Substitutions in a minibinder against a lineage-specific thermal regulator

The target was the lineage-specific thermal regulator protein from Bacillota.

Target sequence: MTEDMQSVVKGMQQELRRGAIALCVMSQLASPKYGYALVERLEQSGMPVEPGTLYPLLRRLEKQGLLVSEWETAGPKPRKYYAMSRDGRRVFDLLRKDWADMQTTINAMIQEGGSNGQ

Starting binder sequence: MTRKEIKNAIFLIYDAIDELLKLPEDELMTKEEIRELLLKVAKKDNRDKTSYYYYVENALNAWLDKQPEKISVSDIISFFSKLLAEIEDMR

Computed backbone of the complex, before any changes:
């Protein structure tokens, strides 16, 4: 595979991930976490997201009312923690169901296109 | 920086990101326009003569020195987001 084709594949992989990133991030915010803890958690879970993508996403979700944030002042340094709001939990539950249905549909389509003649 | 200064630096950086999020991701800004945006954001609450403002300004200028004259909004947002991660990683 040429270096140009590797770049095309990476770009397509990023497009594929973009639809799932918000769902994955929200899944980790049932309990409060600060941004850098999320970076580490997502990497450990196999869905690495750079700070340049994560922090704007957190800000958008908060402005949409799906996340809340608060300051932790008891620790050695102040940190801004995010968690799902009540509306965020409701939206997450709906999106999780939509994902399950979409997964079934996509898997069927990929099987048909890739396994014709099996 | 003190605890209060760290908190205020984080607020300032988020305010800058919020202003940039109002613009198209592929819009180009000059280095001077980016510096003026940070200053404008800081001046709203008289934060432009604080140690945490200078911390953010110095980090921005160091990054800008390595950039072309015109920089996309998405790249600027990425810079500020990485700076937030660095501040939150500090122990």
């Amino acid at each position: 595979m040429t270096e140009d084709m590797q770049s095309v594949v990476k770009g397509m992989q990023q497009e594929l991930r973009r639809g799932a990133i918000a769902l994955c991030v929200m899944s980790q915010l049932a309990s409060p976490k600060y941004g850098y803890a999320l970076v580490e958690r997502l990497e450990q879970s196999g869905m690495p997201v750079e700070p340049g993508t994560l922090y704007p996403l957190l800000r958008r979700l908060e402005k949409q009312g799906l996340l809340v944030s608060e300051w932790e002042t008891a620790g050695p340094k102040p940190r801004k923690y995010y968690a799902m709001s009540r509306d965020g939990r409701r939206v997450f539950d709906l999106l999780r169901k939509d994902w399950a249905d979409m997964q079934t549909t996509i898997n069927a389509m990929i099987q048909e296109g890739g396994s014709n003649g099996q | 920086m003190t605890r209060k200064e760290i908190k205020n630096a984080i607020f300032l950086i988020y305010d800058a990101i919020d202003e940039l999020l109002k613009l198209p991701e592929d819009e180009l800004m000059t280095k001077e326009e980016i510096r003026e945006l940070l200053l404008k954001v800081a001046k709203k609450d008289n934060r432009d003569k604080t140690s945490y403002y200078y911390y953010v300004e110095n980090a921005l200028n160091a990054w800008l020195d390595k950039q072309p004259e015109k920089i996309s909004v998405s790249d600027i947002i990425s810079f500020f987001s990485k700076l937030l991660a660095e501040i939150e990683d500090m122990r």

All structures and binding effects described here were predicted by computation, and none was measured.

Round 1 made the substitution K82L in helix 4 of the binder and was predicted to weaken binding. Lys82 had only grazed the target's Glu50, Pro51 and Gly52. Leucine settled against Pro51, but the binder's Glu88 lost a backbone hydrogen bond to target Arg79, which may have outweighed that gain. The starting design remained the parent sequence, the best so far and the basis for the next round.

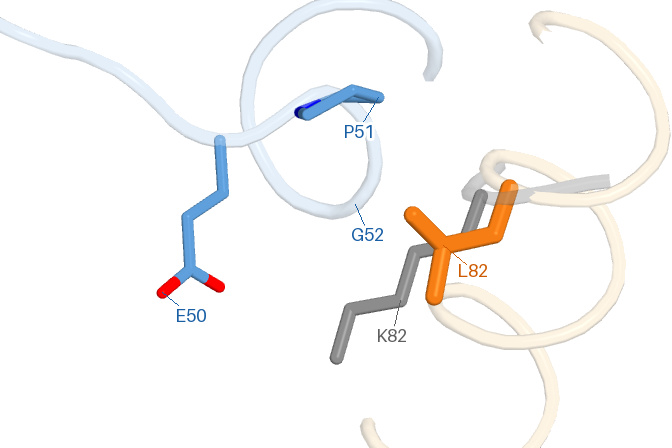
K82L beside target Glu50, Pro51 and Gly52, with the old side chain in gray, the new one in orange and target residues in blue. The close-ups each come from a single predicted structure, whose polar contacts are dashed; a bond that most other predictions lack is treated as absent in the text.

Round 2 paired E25D, in a loop, with I77V, in helix 4, and scored below the parent sequence. Position 25 had no lasting target contact either way, and valine kept isoleucine's contact with target Pro56. Elsewhere, binder Asp18 lost its packing against target Arg59, and the backbone bond to target Arg79 disappeared again. Neither substitution could be blamed individually.

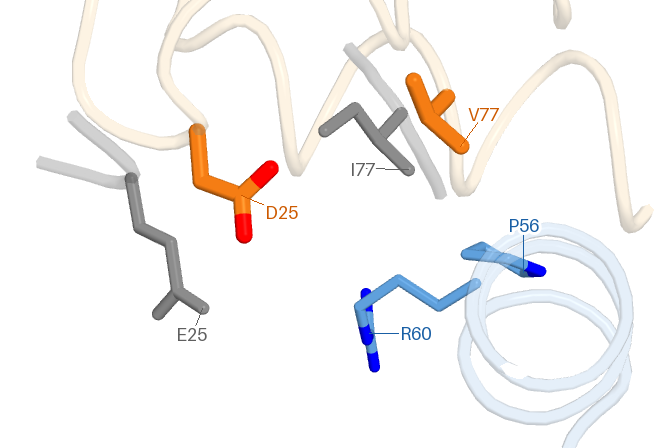
I77V and E25D, shown with target Pro56 and Arg60.

In round 3, S78L in helix 4 was predicted to be strongly deleterious. Serine had scarcely reached target Gly52, whereas leucine pressed against it, and binder Ser81 shifted from that glycine to target Pro51. The added bulk may have disturbed the seating of the helix.

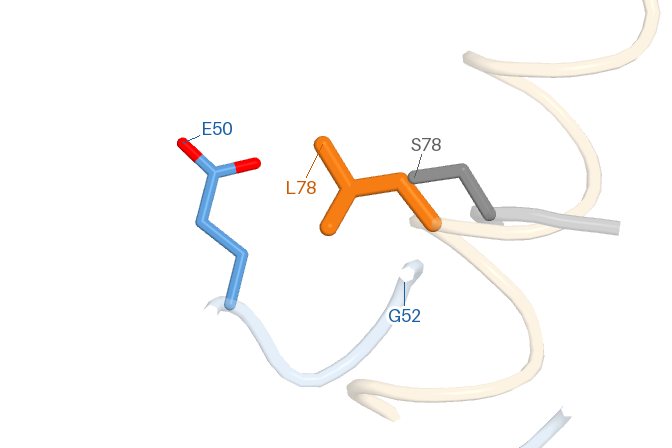
S78L near target Glu50 and Gly52.

Round 4 placed K7Y in helix 1 and was predicted to be neutral. Tyrosine lay against target Trp71 and Pro78, as lysine had, suggesting that lysine's hydrocarbon stem already supplied adequate nonpolar surface. Lys7 was retained.

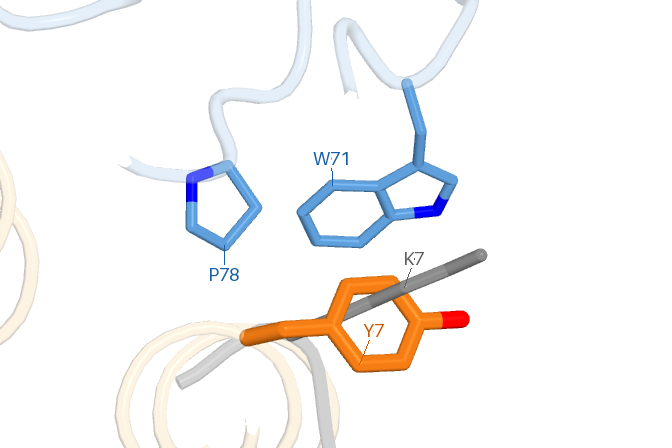
K7Y with target Trp71 and Pro78.

L21Y, in helix 1, scored far below the parent sequence in round 5. Leucine had lightly touched target Pro56, Arg59 and Arg60, while tyrosine brushed only Arg60. Binder Arg3 also lost a hydrogen bond to the backbone of target Pro76. The ring may have fitted poorly, although these small changes did not explain so large a penalty.

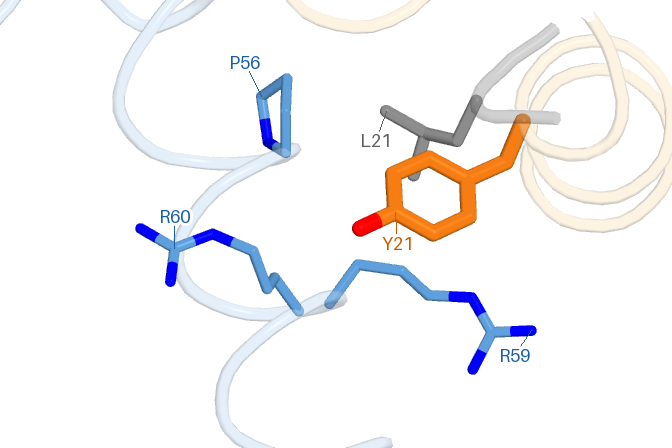
L21Y beside target Pro56, Arg59 and Arg60.

Round 6 introduced E88L in helix 4, which was predicted to weaken binding greatly. Glutamate had packed against target Tyr34 and Tyr55 and formed hydrogen bonds with Tyr55 and the backbone of Gly35 and Tyr36, besides its backbone bond to Arg79. Leucine kept only the packing against Tyr55. Its side chain cannot accept hydrogen bonds, so loss of this polar network was the likely cause.

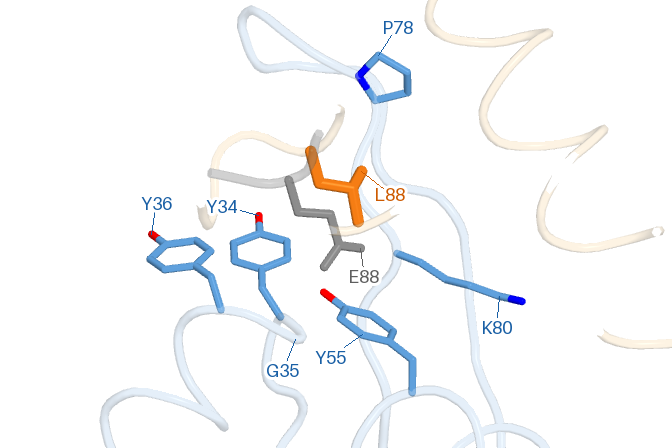
E88L among target Tyr34, Gly35, Tyr36 and Tyr55.

In round 7, R91N at the binder's C-terminus was predicted to strengthen binding. Arginine had made glancing contact with target Lys77, and asparagine lay just within reach of both Lys77 and Arg79. No firm new contact explained the gain, but removing a positive charge near these basic residues may have eased repulsion. R91N entered the parent sequence.

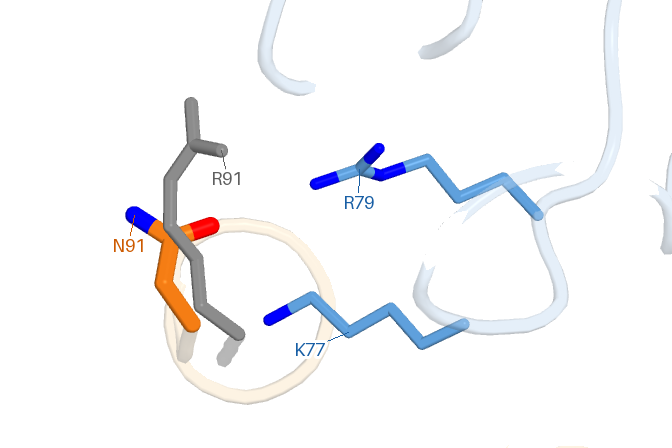
R91N near target Lys77 and Arg79.

Round 8 tested Y14M in helix 1, which was inferior by the score. Tyrosine had nestled among target Tyr55, Arg59, Lys80 and Tyr82, with a hydrogen bond to Tyr82. Methionine reached only Arg59 and Lys80, suggesting that a flexible chain could not replace the broad ring and its hydroxyl.

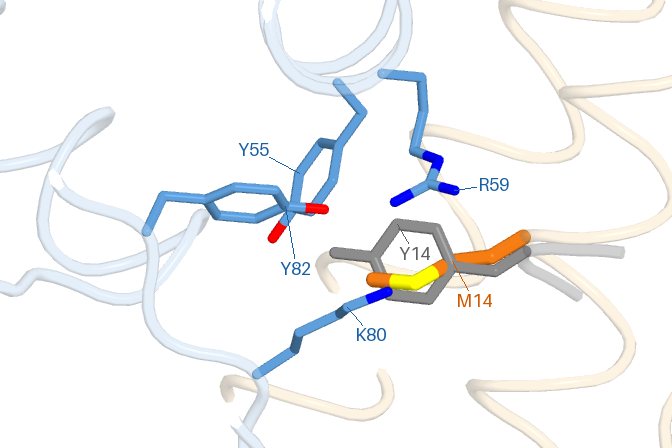
Y14M among target Tyr55, Arg59, Lys80 and Tyr82.

Round 9 combined Y14V and D18E in helix 1 and scored far below the parent sequence. Beforehand, the binder's Asp18, one helical turn from Tyr14, had formed a salt bridge with target Arg59 and rested against Lys63. The variant could not be placed reliably on the target, so its contacts, and each substitution's share of the penalty, remained unknown.

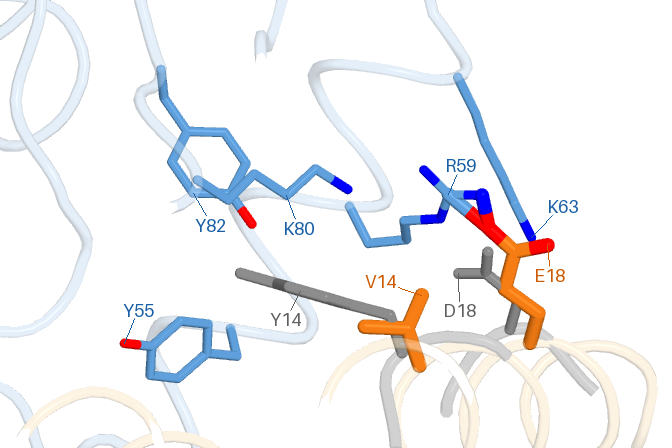
Y14V and D18E with target Tyr55, Arg59, Lys63, Lys80 and Tyr82.

Round 10 combined R3Y in helix 1 with D89Q in helix 4 and was predicted to be beneficial. Arginine had hydrogen-bonded to the target backbone at Thr73, Gly75 and Pro76 and leaned on Pro78. Tyrosine gave up those bonds and lay along Pro76, Lys77 and Pro78 of that loop, where prolines offer good surfaces for an aromatic ring. Glutamine kept aspartate's packing against target Tyr36 and added a hydrogen bond to it. Either change could have produced the gain, and both were carried forward.

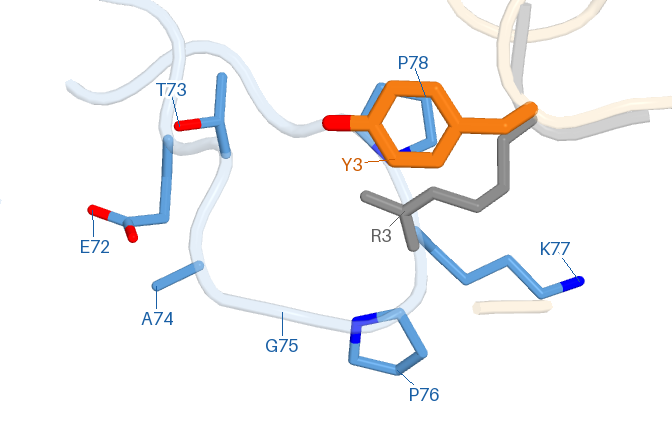
R3Y beside target Thr73, Gly75, Pro76, Lys77 and Pro78.

In round 11, L21D was predicted to weaken binding sharply. In this parent sequence, Leu21 rested against target Pro56 and Arg59. Aspartate instead formed salt bridges with target Arg59 and Lys63, while binder Tyr14 lost its packing against target Tyr55 and Tyr82. The new charge pairs apparently could not repay the loss of nonpolar contact.

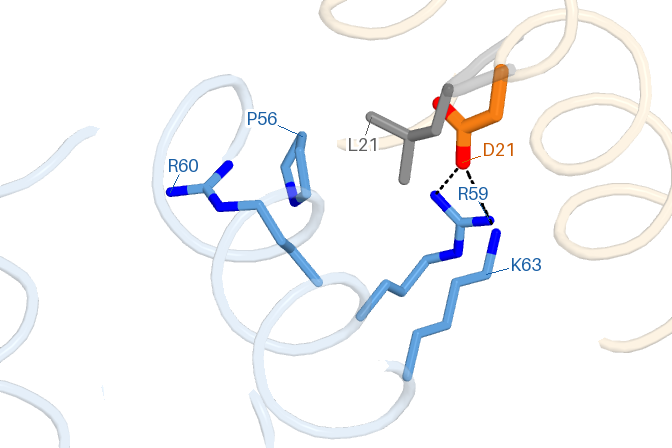
L21D with target Pro56, Arg59, Arg60 and Lys63.

I6L, in helix 1, scored about level with the parent sequence in round 12 and was not kept. Both isomers lay against target Pro78. Added contacts from binder Ile10 to that proline and from binder Asp18 to target Lys63 brought no clear advantage.

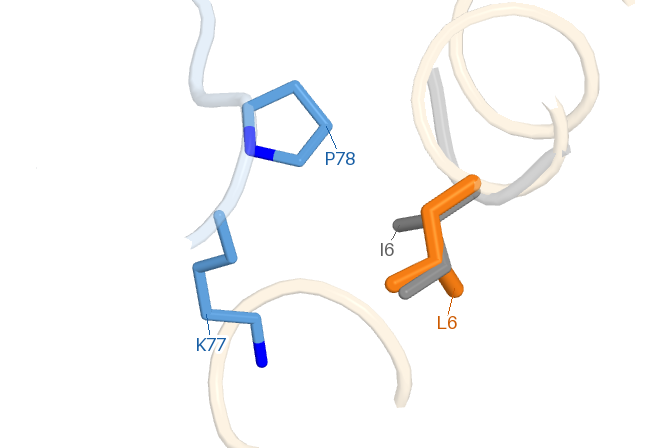
I6L near target Lys77 and Pro78.

Round 13 placed A85L in helix 4 and was far inferior by the score. Alanine had fitted against target Pro51 and Tyr55. Leucine kept Pro51 but exchanged Tyr55 for target Tyr36, and binder Glu88 lost its packing against target Tyr34. Although neighboring binder residues gained contacts, the site probably lacked room for the larger side chain.

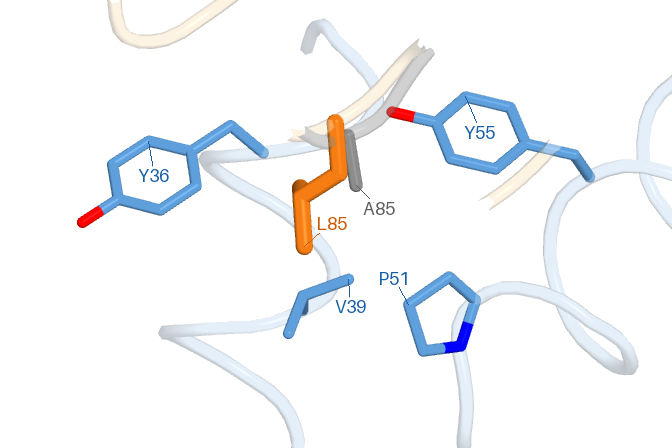
A85L among target Tyr36, Val39, Pro51 and Tyr55.

Round 14 joined L21I with E88Q and was predicted to be highly deleterious. Position 21 moved from target Pro56 and Arg59 to Arg60. Gln88 kept the hydrogen bond to target Tyr55 and gained a backbone bond to Lys77, but lost glutamate's packing and its bond to the backbone of target Tyr36. Binder Tyr14 also stopped packing against target Tyr82. This round alone could not separate the two substitutions.

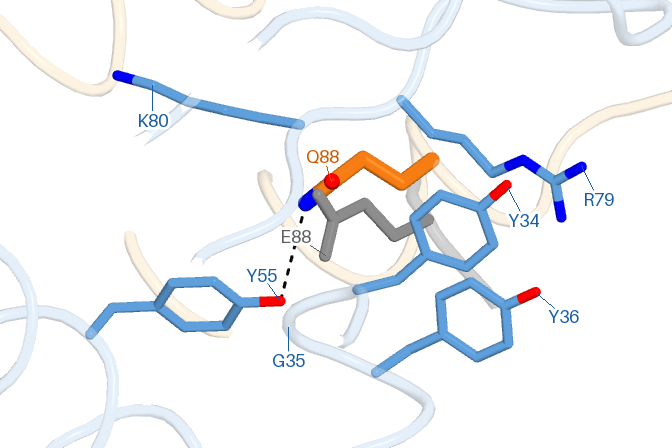
E88Q among target Tyr34, Gly35, Tyr36 and Tyr55.

In round 15, L21I alone was predicted to be neutral and was not adopted. Isoleucine kept contact with target Pro56, though not Arg59, and binder Ile17 joined it against the proline. This pointed to E88Q, alone or through the pairing, as the source of the previous penalty. A neutral amide probably suited the target's backbone NH groups less well than a carboxylate.

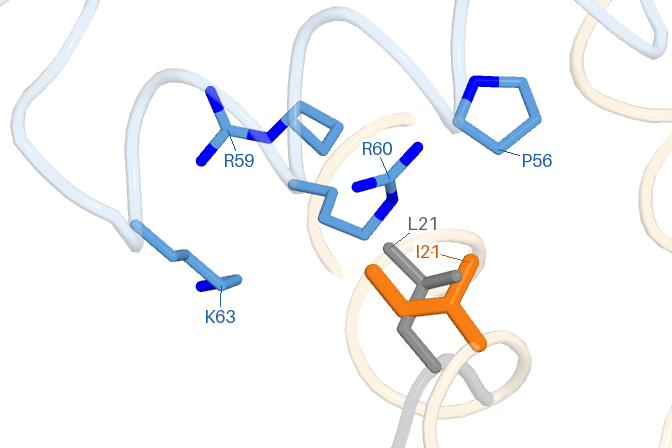
L21I beside target Pro56, Arg59, Arg60 and Lys63.

Round 16 made L84N in helix 4, which scored below the parent sequence. Asparagine still touched target Tyr55, but a small polar group was presumably a poorer partner for the ring than leucine. Nearby, binder Glu88 lost contact with target Tyr34, and binder Gln89 lost its hydrogen bond to target Tyr36.

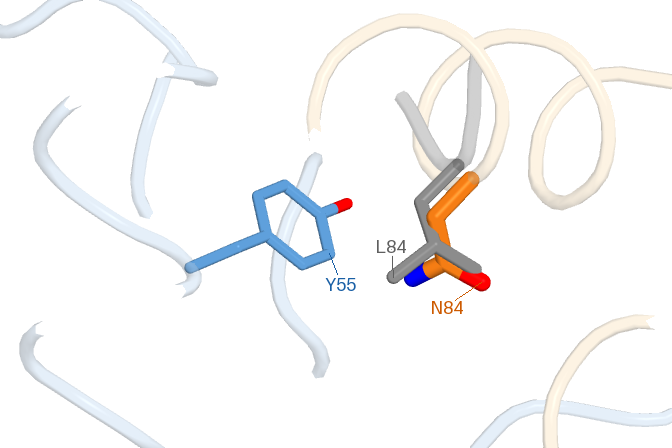
L84N with target Tyr55.

In round 17, I77Y was predicted to leave binding essentially unchanged. Tyrosine preserved the contact with target Pro56 and added a hydrogen bond to Arg60, perhaps gaining little because both polar groups could otherwise bond to water. The binder kept Ile77.

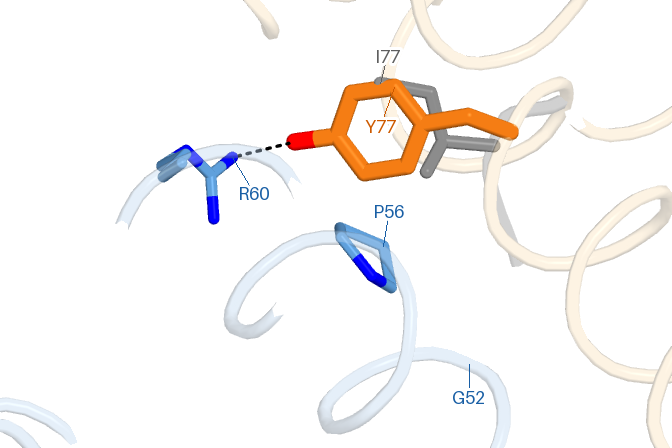
I77Y near target Gly52, Pro56 and Arg60.

Round 18 paired I6L with I76T, in helix 4, and scored about the same as the parent sequence. Leu6 again lay against target Pro78, and neither residue at position 76 engaged the target consistently. Binder Ile10 reached target Pro78, and binder Met90 gained a backbone hydrogen bond to target Arg79, without evident benefit. Neither substitution was kept.

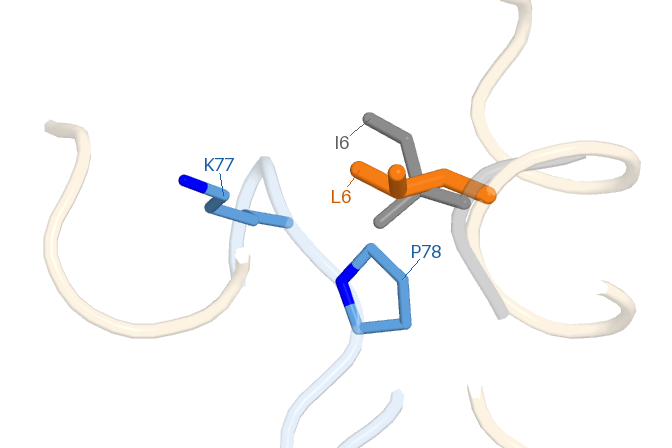
I6L beside target Lys77 and Pro78.

The best design overall came from round 10 and carried R3Y, D89Q and R91N. It scored far above the starting design, and its interface was predicted with confidence.

Final binder sequence: MTYKEIKNAIFLIYDAIDELLKLPEDELMTKEEIRELLLKVAKKDNRDKTSYYYYVENALNAWLDKQPEKISVSDIISFFSKLLAEIEQMN

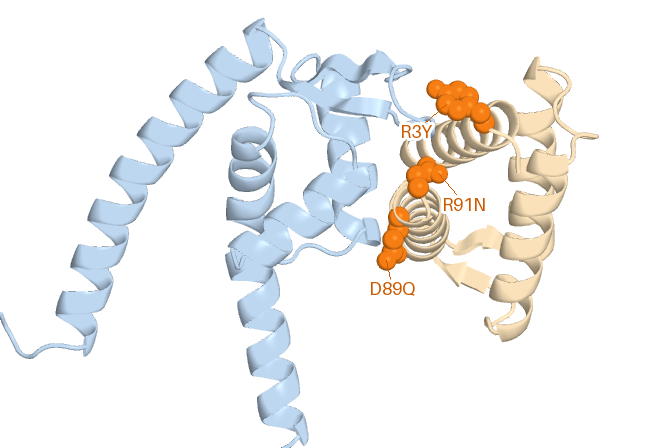
The whole final complex, with the target in pale blue, the binder in pale orange and the side chains changed by R3Y, D89Q and R91N as orange spheres.

Against this target, the predictions favored an interface carried by binder helices 1 and 4. On helix 4, they favored glutamate at 88 for hydrogen bonds to target Tyr55 and the Tyr36 backbone, with a small alanine at 85 and a nonpolar leucine at 84 against Tyr55. On helix 1, they favored tyrosine at 14, reaching target Tyr82, and a medium-sized aliphatic residue at 21, beside target Pro56. Tyrosine at 3, along the target's Pro76 to Pro78 loop, and glutamine at 89, by target Tyr36, were favored as a pair, while uncharged asparagine was preferred to arginine at 91.

Binder positions 6, 7 and 77 tolerated leucine, tyrosine and tyrosine, respectively, each preserving the existing packing. The predictions argued against added bulk at 78 or 85, leucine at 82, a polar residue at 84, an aromatic or acidic residue at 21, and removal of the ring at 14 or the carboxylate at 88. New salt bridges or hydrogen bonds were not sufficient in themselves to improve predicted binding.